# Changes to an antibody Fv against bis(5'-nucleosyl)-tetraphosphatase

The target was the symmetrical bis(5'-nucleosyl)-tetraphosphatase of an Acholeplasmataceae bacterium.

Target sequence: MDYKVLMLKKLRSYPKRINHTLNVLERALELGKLYNASLEVLEVASLLHDITKYHTKEEHLNLVKDESILKCYDESLHHSISAYYYAKEIGIKDAKILEAIRYHIWGKVEMNLETMILVVSDYTEKDRKFKEAKTAYKIAKEDIVKGYLYIMEKTMEYLIKNNINPHKEQIKVYNYYKEKCKGEIDARKNS

Starting Fv, numbered sequentially along each chain: VH: EVQLVESGGDLVKPGGSLKLSCAASRFTFSSYAMSWVRQTPDKRLEWVATILSKGGSIYYPDSVKGRFTISRDNAKNTLYLQMSSLRSEDTAMYYCARREGYIYGYWGQGTSVTVSS VL: DVVMTQTPLSLPVSLGDQASISCRSSQSLEDILGDDILHWYLQKPGQSPKVLMYKADNRASGVSDRFSGSGSGTDFTLKISRVEAEDLGVYFCSQTAYEPRTFGAGTKLELK

Modelled complex:
């Protein structure tokens, strides 16, 4: 299946979203080469990550089939969940592709490298207008985990500034990688 | 249901002062950011002030900065707006609003302020 | 400040019509989370404003599915599939991506 053609057809009414998707793909392939990740996984996951972005609440529910799953998340996160089910319905079975699509907003504990690259690429694609995107990209080229942590810190600060509590899962994933990075620094000091 | 009741609106002369109150009930007031939003006579809406639930962060547009002070008393479930150096362009219906993240999720009925010489 | 431009300012309709209201911002409303931070409020006659839509296309609790929002970046649309009497009033778009938070001038939805 040609997933680029599929994305162009599904998002045909949203040219800015098409441009974003192609820019995410470009960034994901760049970082994928740098970190020796699967380019095939990144290509498909990038093309499909926002495929259901403009679905109505009913269209999300028709894909997910379980309202209790959607009720656990803010509506702005529903497209990552419904895109996962959409990818399964069109026949994608690769666990790395499915994980990257499902968790592209903030990742998960023990995420695949490709998932982390997609999270970073979504935030840092070349047409992002906010300065934190440029800073995150610079950091991520040197250390993907530090780039990811920077992104999570900045997005959680933004949410708190707007009197919105970050989701408990986002906090959990951030703390996991923050402690892992701290432990590696401490191990180097002791050796 | 969330209840917000504004009071203290009055007719005042330019250069005068006025303190508005908003009594909040039927929710945990101390957990929410609160805002004042005004509607001018031409029906335009303008954000006036925001205070976060912890009370430490306060925001104003340049149009009122230095003249208006937002405050809250979480023990009394009350939001305040102290207005000074009032101008004719401050004439408006003043609404108290409970923030729901990005939005003004609940609004009171408003209290009318008229600044006229 | 971000200028929010609504068109039309007055929209005469018959009950049952489809209605469409446009909101354009002077700069992109995409935030650092990638969301379009554009909201819609309805003020019925004699009432305070009430939230109708948030983040462009999300309906507030209790809002009829006759309302839908679309758009991204700088151009946004609110649609009503079948206008009912309870929908009459003034519709405001609002942005909260930038300080100061700003509103459009409003669109009055009224009977012909």
């Amino acid at each position: 299946m040609d997933y680029k053609v599929l994305m162009l057809k599904k998002l045909r009414s949203y040219p800015k979203r098409i441009n974003h998707t192609l820019n995410v793909l470009e960034r994901a392939l760049e970082l994928g080469k740098l970190y020796n990740a699967s380019l095939e996984v990144l290509e498909v996951a990038s093309l499909l990550h926002d495929i259901t972005k403009y679905h109505t609440k009913e269209e999300h529910l028709n894909l997910v089939k379980d309202e209790s799953i959607l009720k656990c998340y803010d509506e702005s996160l529903h497209h990552s969940i419904s895109a996962y089910y959409y990818a399964k319905e069109i026949g994608i079975k690769d666990a790395k592709i499915l994980e990257a699509i499902r968790y592209h907003i903030w990742g998960k504990v023990e995420m695949n490298l490709e998932t982390m690259i997609l999270v970073v690429s979504d935030y840092t694609e070349k047409d992002r207008k906010f300065k934190e995107a440029k800073t995150a990209y610079k950091i991520a080229k040197e250390d993907i985990v530090k780039g990811y942590l920077y992104i999570m810190e900045k997005t959680m600060e933004y949410l708190i500034k707007n009197n919105i509590n970050p989701h408990k899962e986002q906090i959990k994933v951030y703390n996991y990688y923050k402690e892992k990075c701290k432990g590696e620094i401490d191990a180097r000091k002791n050796s | 249901e969330v209840q917000l009741v504004e009071s203290g609106g009055d007719l005042v002369k330019p250069g005068g002062s006025l303190k508005l109150s908003c009594a909040a009930s039927r929710f945990t007031f101390s957990s929410y950011a609160m805002s004042w939003v005004r509607q001018t006579p031409d029906k335009r809406l303008e954000w006036v002030a925001t205070i976060l639930s912890k009370g430490g962060s306060i925001y104003y547009p340049d149009s009122v900065k230095g003249r208006f002070t937002i405050s809250r008393d979480n023990a009394k479930n009350t939001l305040y707006l102290q207005m000074s150096s009032l101008r004719s362009e401050d004439t408006a219906m003043y609404y108290c609003a409970r923030r729901e993240g990005y939005i003004y999720g609940y609004w009171g009925q408003g209290t009318s302020v008229t600044v006229s010489s | 400040d971000v200028v929010m431009t609504q068109t039309p300012l007055s929209l005469p309709v018959s009950l049952g019509d489809q209605a469409s209201i446009s909101c354009r911002s002077s700069q992109s409303l995409e935030d650092i989370l990638g969301d379009d931070i554009l909201h819609w409020y309805l003020q019925k006659p004699g009432q305070s404003p009430k939230v109708l839509m948030y983040k462009a296309d999300n309906r507030a609790s209790g809002v009829s599915d006759r309302f839908s929002g679309s758009g991204s970046g700088t151009d946004f649309t609110l649609k009503i599939s079948r206008v009912e009497a309870e929908d009459l009033g003034v519709y405001f778009c609002s942005q909260t991506a930038y300080e100061p938070r700003t509103f459009g001038a409003g669109t009055k939805l009224e009977l012909k």

All structures and binding outcomes here were predicted by computer, not measured.

## Light-chain Asn58Gln

Light-chain Asn58Gln was expected to leave affinity essentially unchanged. Neither amide made lasting contact with the target from this CDR-L2 position, so the extra methylene had little to influence. The starting Fv remained the template.

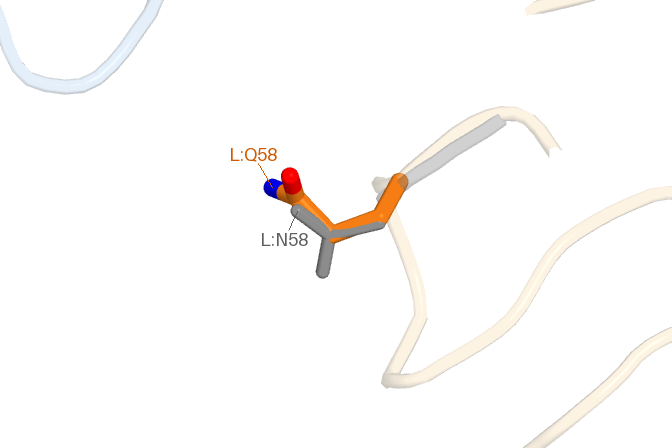
Light-chain Asn58Gln, with the old side chain in gray and the new in orange; target residues, blue in the close-ups, are too distant to appear here. These views use one predicted model apiece and draw its polar contacts as dashes; the text goes by what most predictions agree on, which may be fewer bonds.

## Light-chain Leu33Gln

Light-chain Leu33Gln was expected to reduce affinity. In CDR-L1, the leucine had rested against Thr155, Tyr158 and Leu159 of a target helix, and the mutant could not be placed reliably. A polar amide probably suited this largely hydrophobic patch poorly. The leucine stayed.

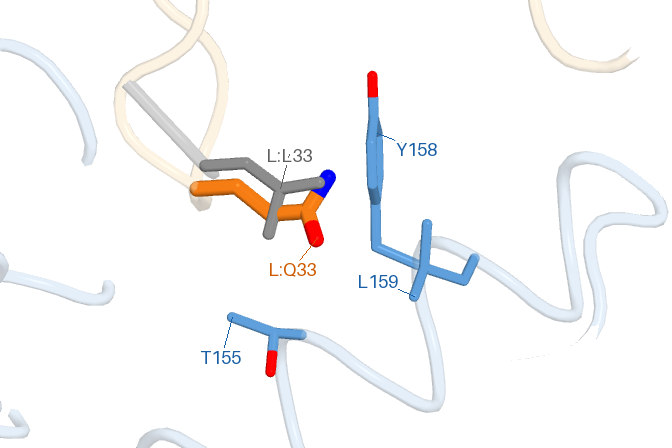
Light-chain Leu33Gln beside target Thr155, Tyr158 and Leu159.

## Light-chain Tyr54Arg

The framework change light-chain Tyr54Arg was also expected to reduce affinity and was dropped. The tyrosine had only grazed target Glu75. Arginine could in principle pair with that carboxylate, but no dependable pose emerged, and so faint an original contact did not explain the loss.

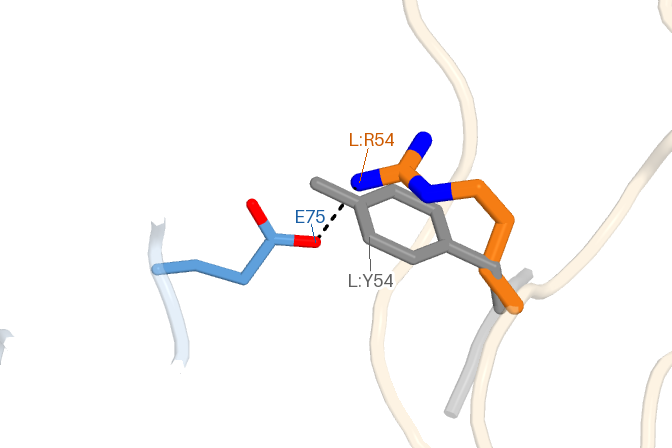
Light-chain Tyr54Arg near target Glu75.

## Heavy-chain Leu52Asp

For heavy-chain Leu52Asp, the expectation was reduced affinity. The CDR-H2 leucine had lightly touched target Lys161 and Asn163; with aspartate, the binding arrangement became uncertain. The cost of partly burying a carboxylate may have outweighed any attraction to the lysine. The template was unchanged.

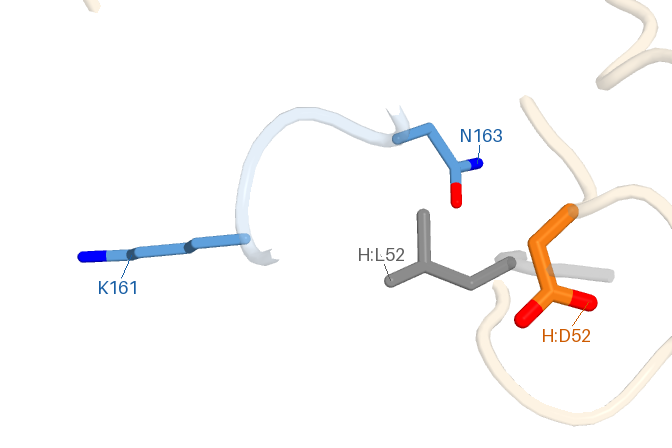
Heavy-chain Leu52Asp near target Lys161 and Asn163.

## Light-chain Lys55Asn

Light-chain Lys55Asn was expected to reduce affinity, so it was set aside. This CDR-L2 lysine had brushed target Asp74 and Ser76, whereas the mutant lacked a well-defined pose. Losing a positive charge near the aspartate may have mattered, although the contact had been marginal.

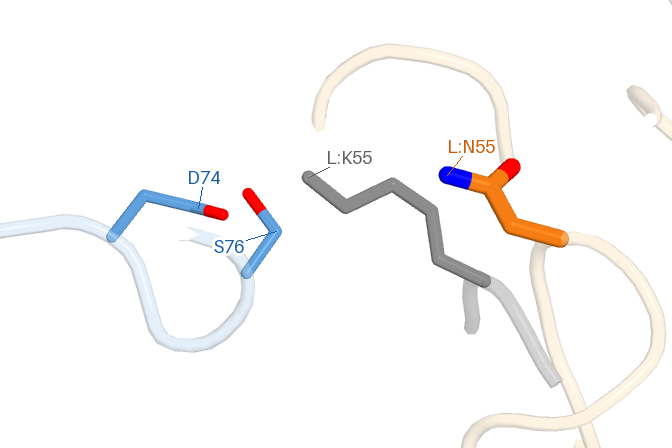
Light-chain Lys55Asn near target Asp74 and Ser76.

## Heavy-chain Arg99Thr

Heavy-chain Arg99Thr was expected to enhance affinity and became the template. The CDR-H3 arginine had just reached target Asn162, while threonine made no persistent target contact. The benefit therefore seemed indirect, perhaps from removing a positive charge that faced a lysine-rich part of the target.

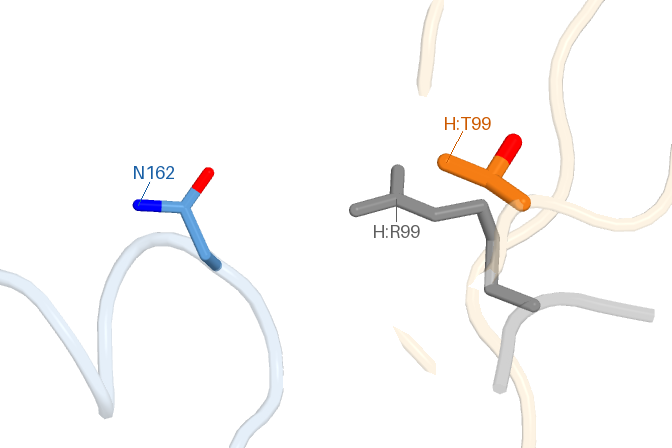
Heavy-chain Arg99Thr near target Asn162.

## Heavy-chain Tyr102Asn

With heavy-chain Tyr102Asn, expected affinity stayed about the same. The CDR-H3 tyrosine had packed against target Tyr158, Asn162 and Ile164, and asparagine kept only a light touch on Asn162. The ring evidently contributed less than its packing suggested, but the template retained it.

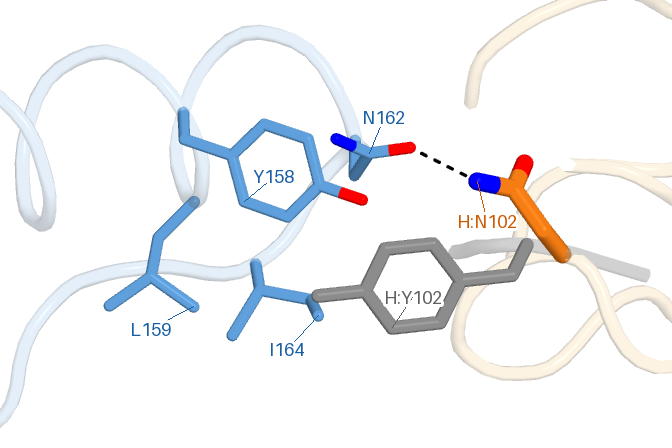
Heavy-chain Tyr102Asn with target Tyr158, Leu159, Asn162 and Ile164.

## Heavy-chain Tyr102Gly

Heavy-chain Tyr102Gly was expected to reduce affinity sharply and was discarded. The tyrosine's packing was removed, and no convincing pose remained. Since asparagine had been tolerated, the missing ring alone could not account for this. Glycine may have loosened CDR-H3, or the site may have needed at least a small side chain.

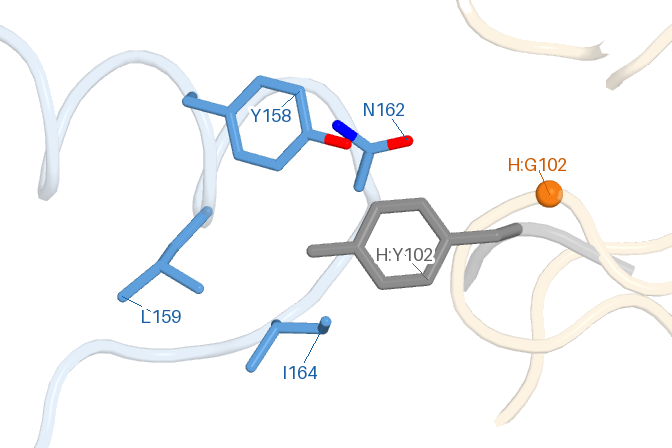
Heavy-chain Tyr102Gly with target Tyr158, Leu159, Asn162 and Ile164.

## Heavy-chain Leu52Met + light-chain Glu30Ile + light-chain Ile32Tyr

Together, heavy-chain Leu52Met + light-chain Glu30Ile + light-chain Ile32Tyr were expected to reduce affinity. Methionine packed on target Asn163, which leucine had only skimmed. Tyrosine kept the isoleucine's contacts with target Phe130 and Tyr158 and added Tyr123 and Thr155. At light-chain position 30, however, the salt bridge to target Arg128 disappeared.

The pose also shifted. The light chain gained contacts with target Lys53 and Lys161, but heavy-chain Ser53 lost its hydrogen bonds to target Asn163, and light-chain Leu33 left target Thr155. The lost polar pairings plausibly outweighed the new packing, though no single change could be blamed. None was kept.

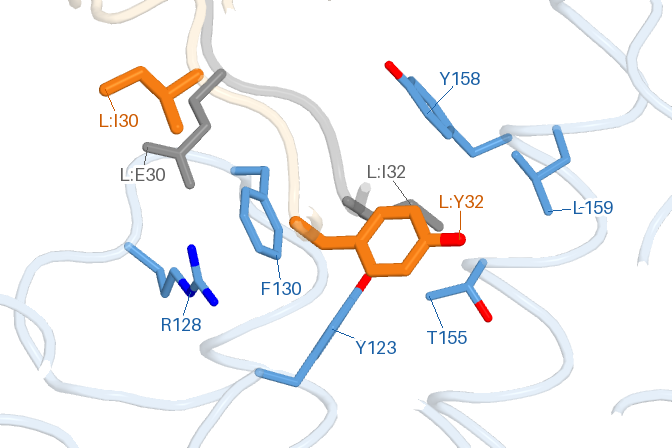
Light-chain Glu30Ile + Ile32Tyr with target Tyr123, Arg128, Phe130, Thr155, Tyr158 and Leu159.

## Light-chain Ile37Pro

Light-chain Ile37Pro was expected to enhance affinity greatly. Like the isoleucine, proline made only glancing contact with target Tyr158, and the gains appeared elsewhere. Light-chain Glu30 hydrogen-bonded to the backbone of target Lys129, light-chain Glu99 packed against target Lys161, and light-chain Arg101 hydrogen-bonded to target Asn162. Proline restricts the backbone and may have held CDR-L1 in a shape that seated the whole light chain better. This mutant became the template.

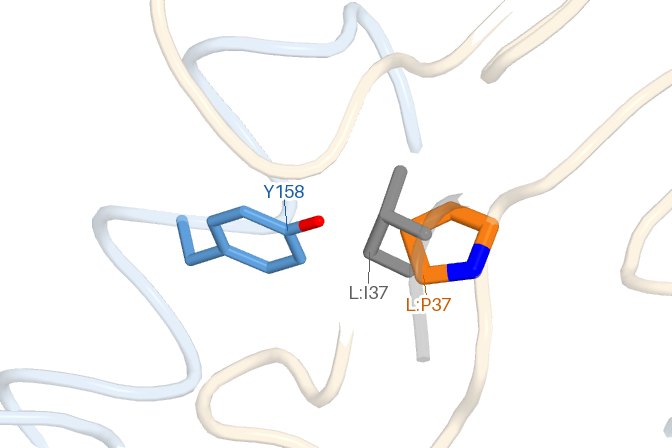
Light-chain Ile37Pro beside target Tyr158.

## Light-chain Asp31Asn

A large reduction in affinity was expected from light-chain Asp31Asn, which was not adopted. Both CDR-L1 side chains packed on target Tyr158 and hydrogen-bonded to it, but the surroundings rearranged. Light-chain Glu30, Gly34 and Asp36 gained contacts with target Lys129, Arg128 and Lys16, respectively, while light-chain Ser28, Glu99 and Arg101 lost theirs with target Lys129, Lys161 and Asn162. The carboxylate may have accepted a stronger hydrogen bond than the amide, or helped to organize the loop.

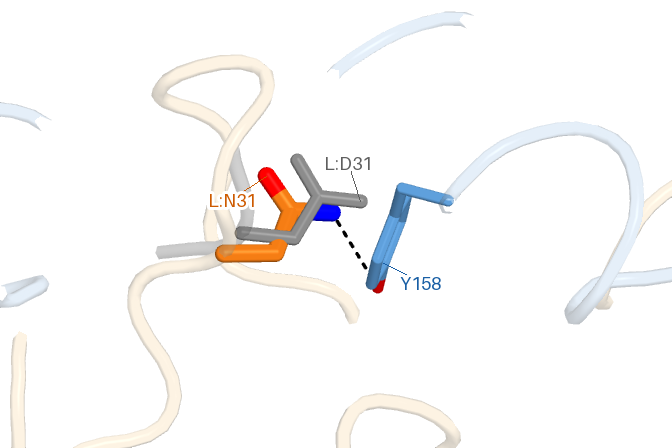
Light-chain Asp31Asn beside target Tyr158.

## Heavy-chain Tyr59Asp

Heavy-chain Tyr59Asp was expected to reduce affinity. The CDR-H2 tyrosine had lain against target Lys161, but aspartate made no stable contact despite its complementary charge. Light-chain Glu99 also lost its packing on that lysine, although light-chain Glu30 gained some on target Lys129. A broad ring probably supported the lysine's aliphatic stem better than a short acid, and the tyrosine stayed.

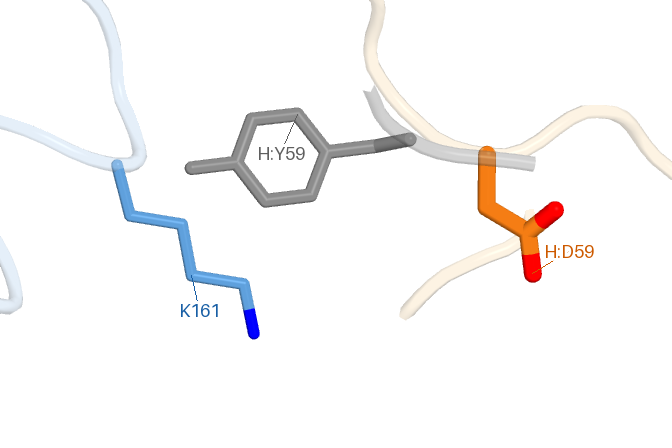
Heavy-chain Tyr59Asp near target Lys161.

## Heavy-chain Tyr32His

No appreciable difference in affinity was expected for heavy-chain Tyr32His. Either ring only skimmed target Asn163, consistent with a peripheral role for this CDR-H1 side chain. The template kept tyrosine.

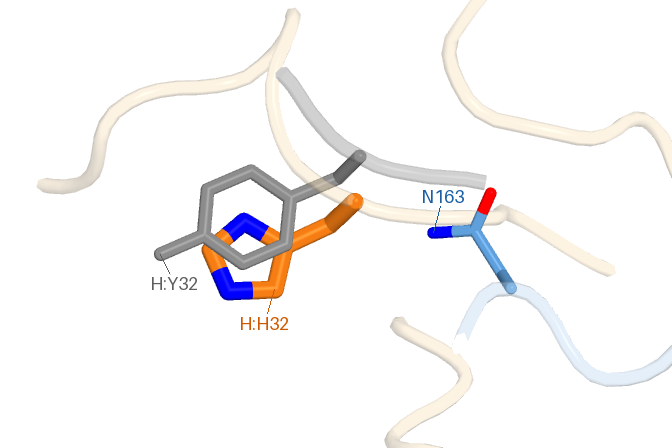
Heavy-chain Tyr32His near target Asn163.

## Heavy-chain Thr99Tyr + Glu100Gly + Gly105Asp

The CDR-H3 combination heavy-chain Thr99Tyr + Glu100Gly + Gly105Asp was expected to enhance affinity, and it became the template. Unlike threonine, tyrosine reached target Asn162, packing against it and forming a hydrogen bond. The other changed positions had no lasting target contact before or after.

The backbone of heavy-chain Ser31 gained a hydrogen bond to target Asn163, while light-chain Arg101 lost its bond to target Asn162 and light-chain Leu33 came away from target Thr155. The neutral tyrosine offered the most direct explanation, but its companions could have reshaped the loop, so the credit belonged to the set.

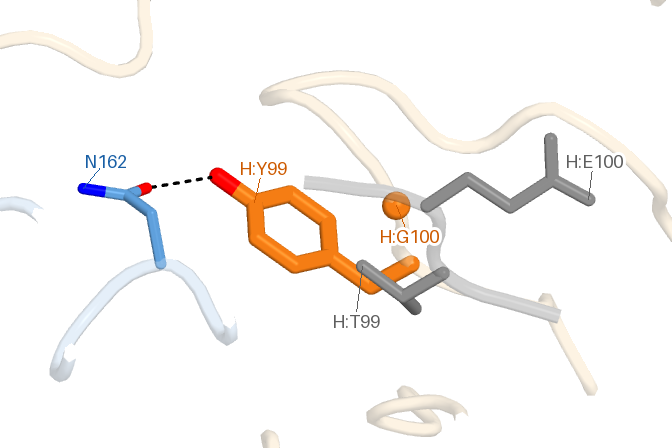
Heavy-chain Thr99Tyr + Glu100Gly near target Asn162.

## Light-chain Leu33Ala

Light-chain Leu33Ala was expected to reduce affinity substantially and was rejected. Leucine had still packed against target Tyr158, and alanine lost that contact. Taken with the glutamine mutant, this suggested that the position needed both reach and hydrophobicity.

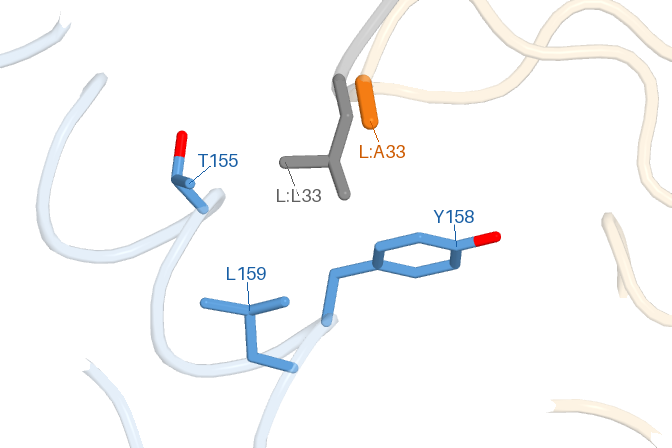
Light-chain Leu33Ala with target Thr155, Tyr158 and Leu159.

## The resulting design and the target's preferences

The best design carried light-chain Ile37Pro with heavy-chain Arg99Tyr + Glu100Gly + Gly105Asp. It was expected to bind far more strongly than the starting Fv, and its interface was modelled with confidence.

Final sequence: VH: EVQLVESGGDLVKPGGSLKLSCAASRFTFSSYAMSWVRQTPDKRLEWVATILSKGGSIYYPDSVKGRFTISRDNAKNTLYLQMSSLRSEDTAMYYCARYGGYIYDYWGQGTSVTVSS VL: DVVMTQTPLSLPVSLGDQASISCRSSQSLEDILGDDPLHWYLQKPGQSPKVLMYKADNRASGVSDRFSGSGSGTDFTLKISRVEAEDLGVYFCSQTAYEPRTFGAGTKLELK

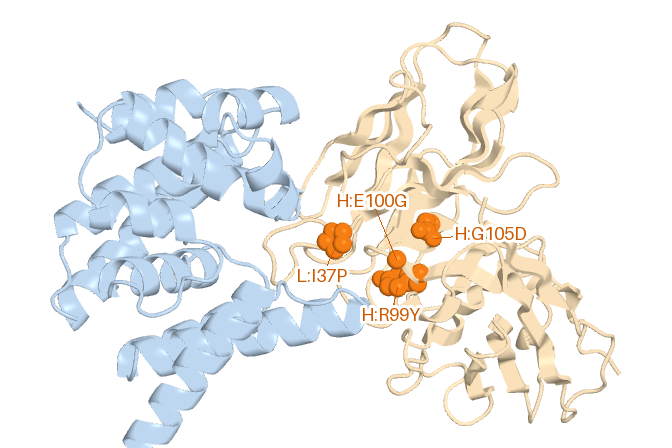
The final complex, with the target in pale blue, the Fv in pale orange and side chains differing from the start as orange spheres.

The predictions favored a CDR-L1 closely fitted around target Tyr158, with an acidic hydrogen-bond partner at light-chain Asp31, a sizeable hydrophobic side chain at Leu33 and proline at position 37. Alongside them, light-chain Ile32 packed against target Tyr123, Phe130 and the Tyr158 helix, and light-chain Glu30 paired with target Arg128, although neither was changed alone.

At the end of that helix, target Lys161 was best served by packing from heavy-chain Leu52 and Tyr59, with light-chain Glu99 supplying the counter-charge. Target Asn162 and Asn163 took neutral hydrogen-bond partners: heavy-chain Tyr99, Ser53 and the backbone of Ser31. Heavy-chain position 102 accepted tyrosine or asparagine.

The predictions disfavored glycine there, arginine at heavy-chain 99, and aspartate at heavy-chain 52 or 59. In the light chain, they argued against replacing Tyr54 with arginine or Lys55 with asparagine, neutralizing Asp31, or making Leu33 small or polar.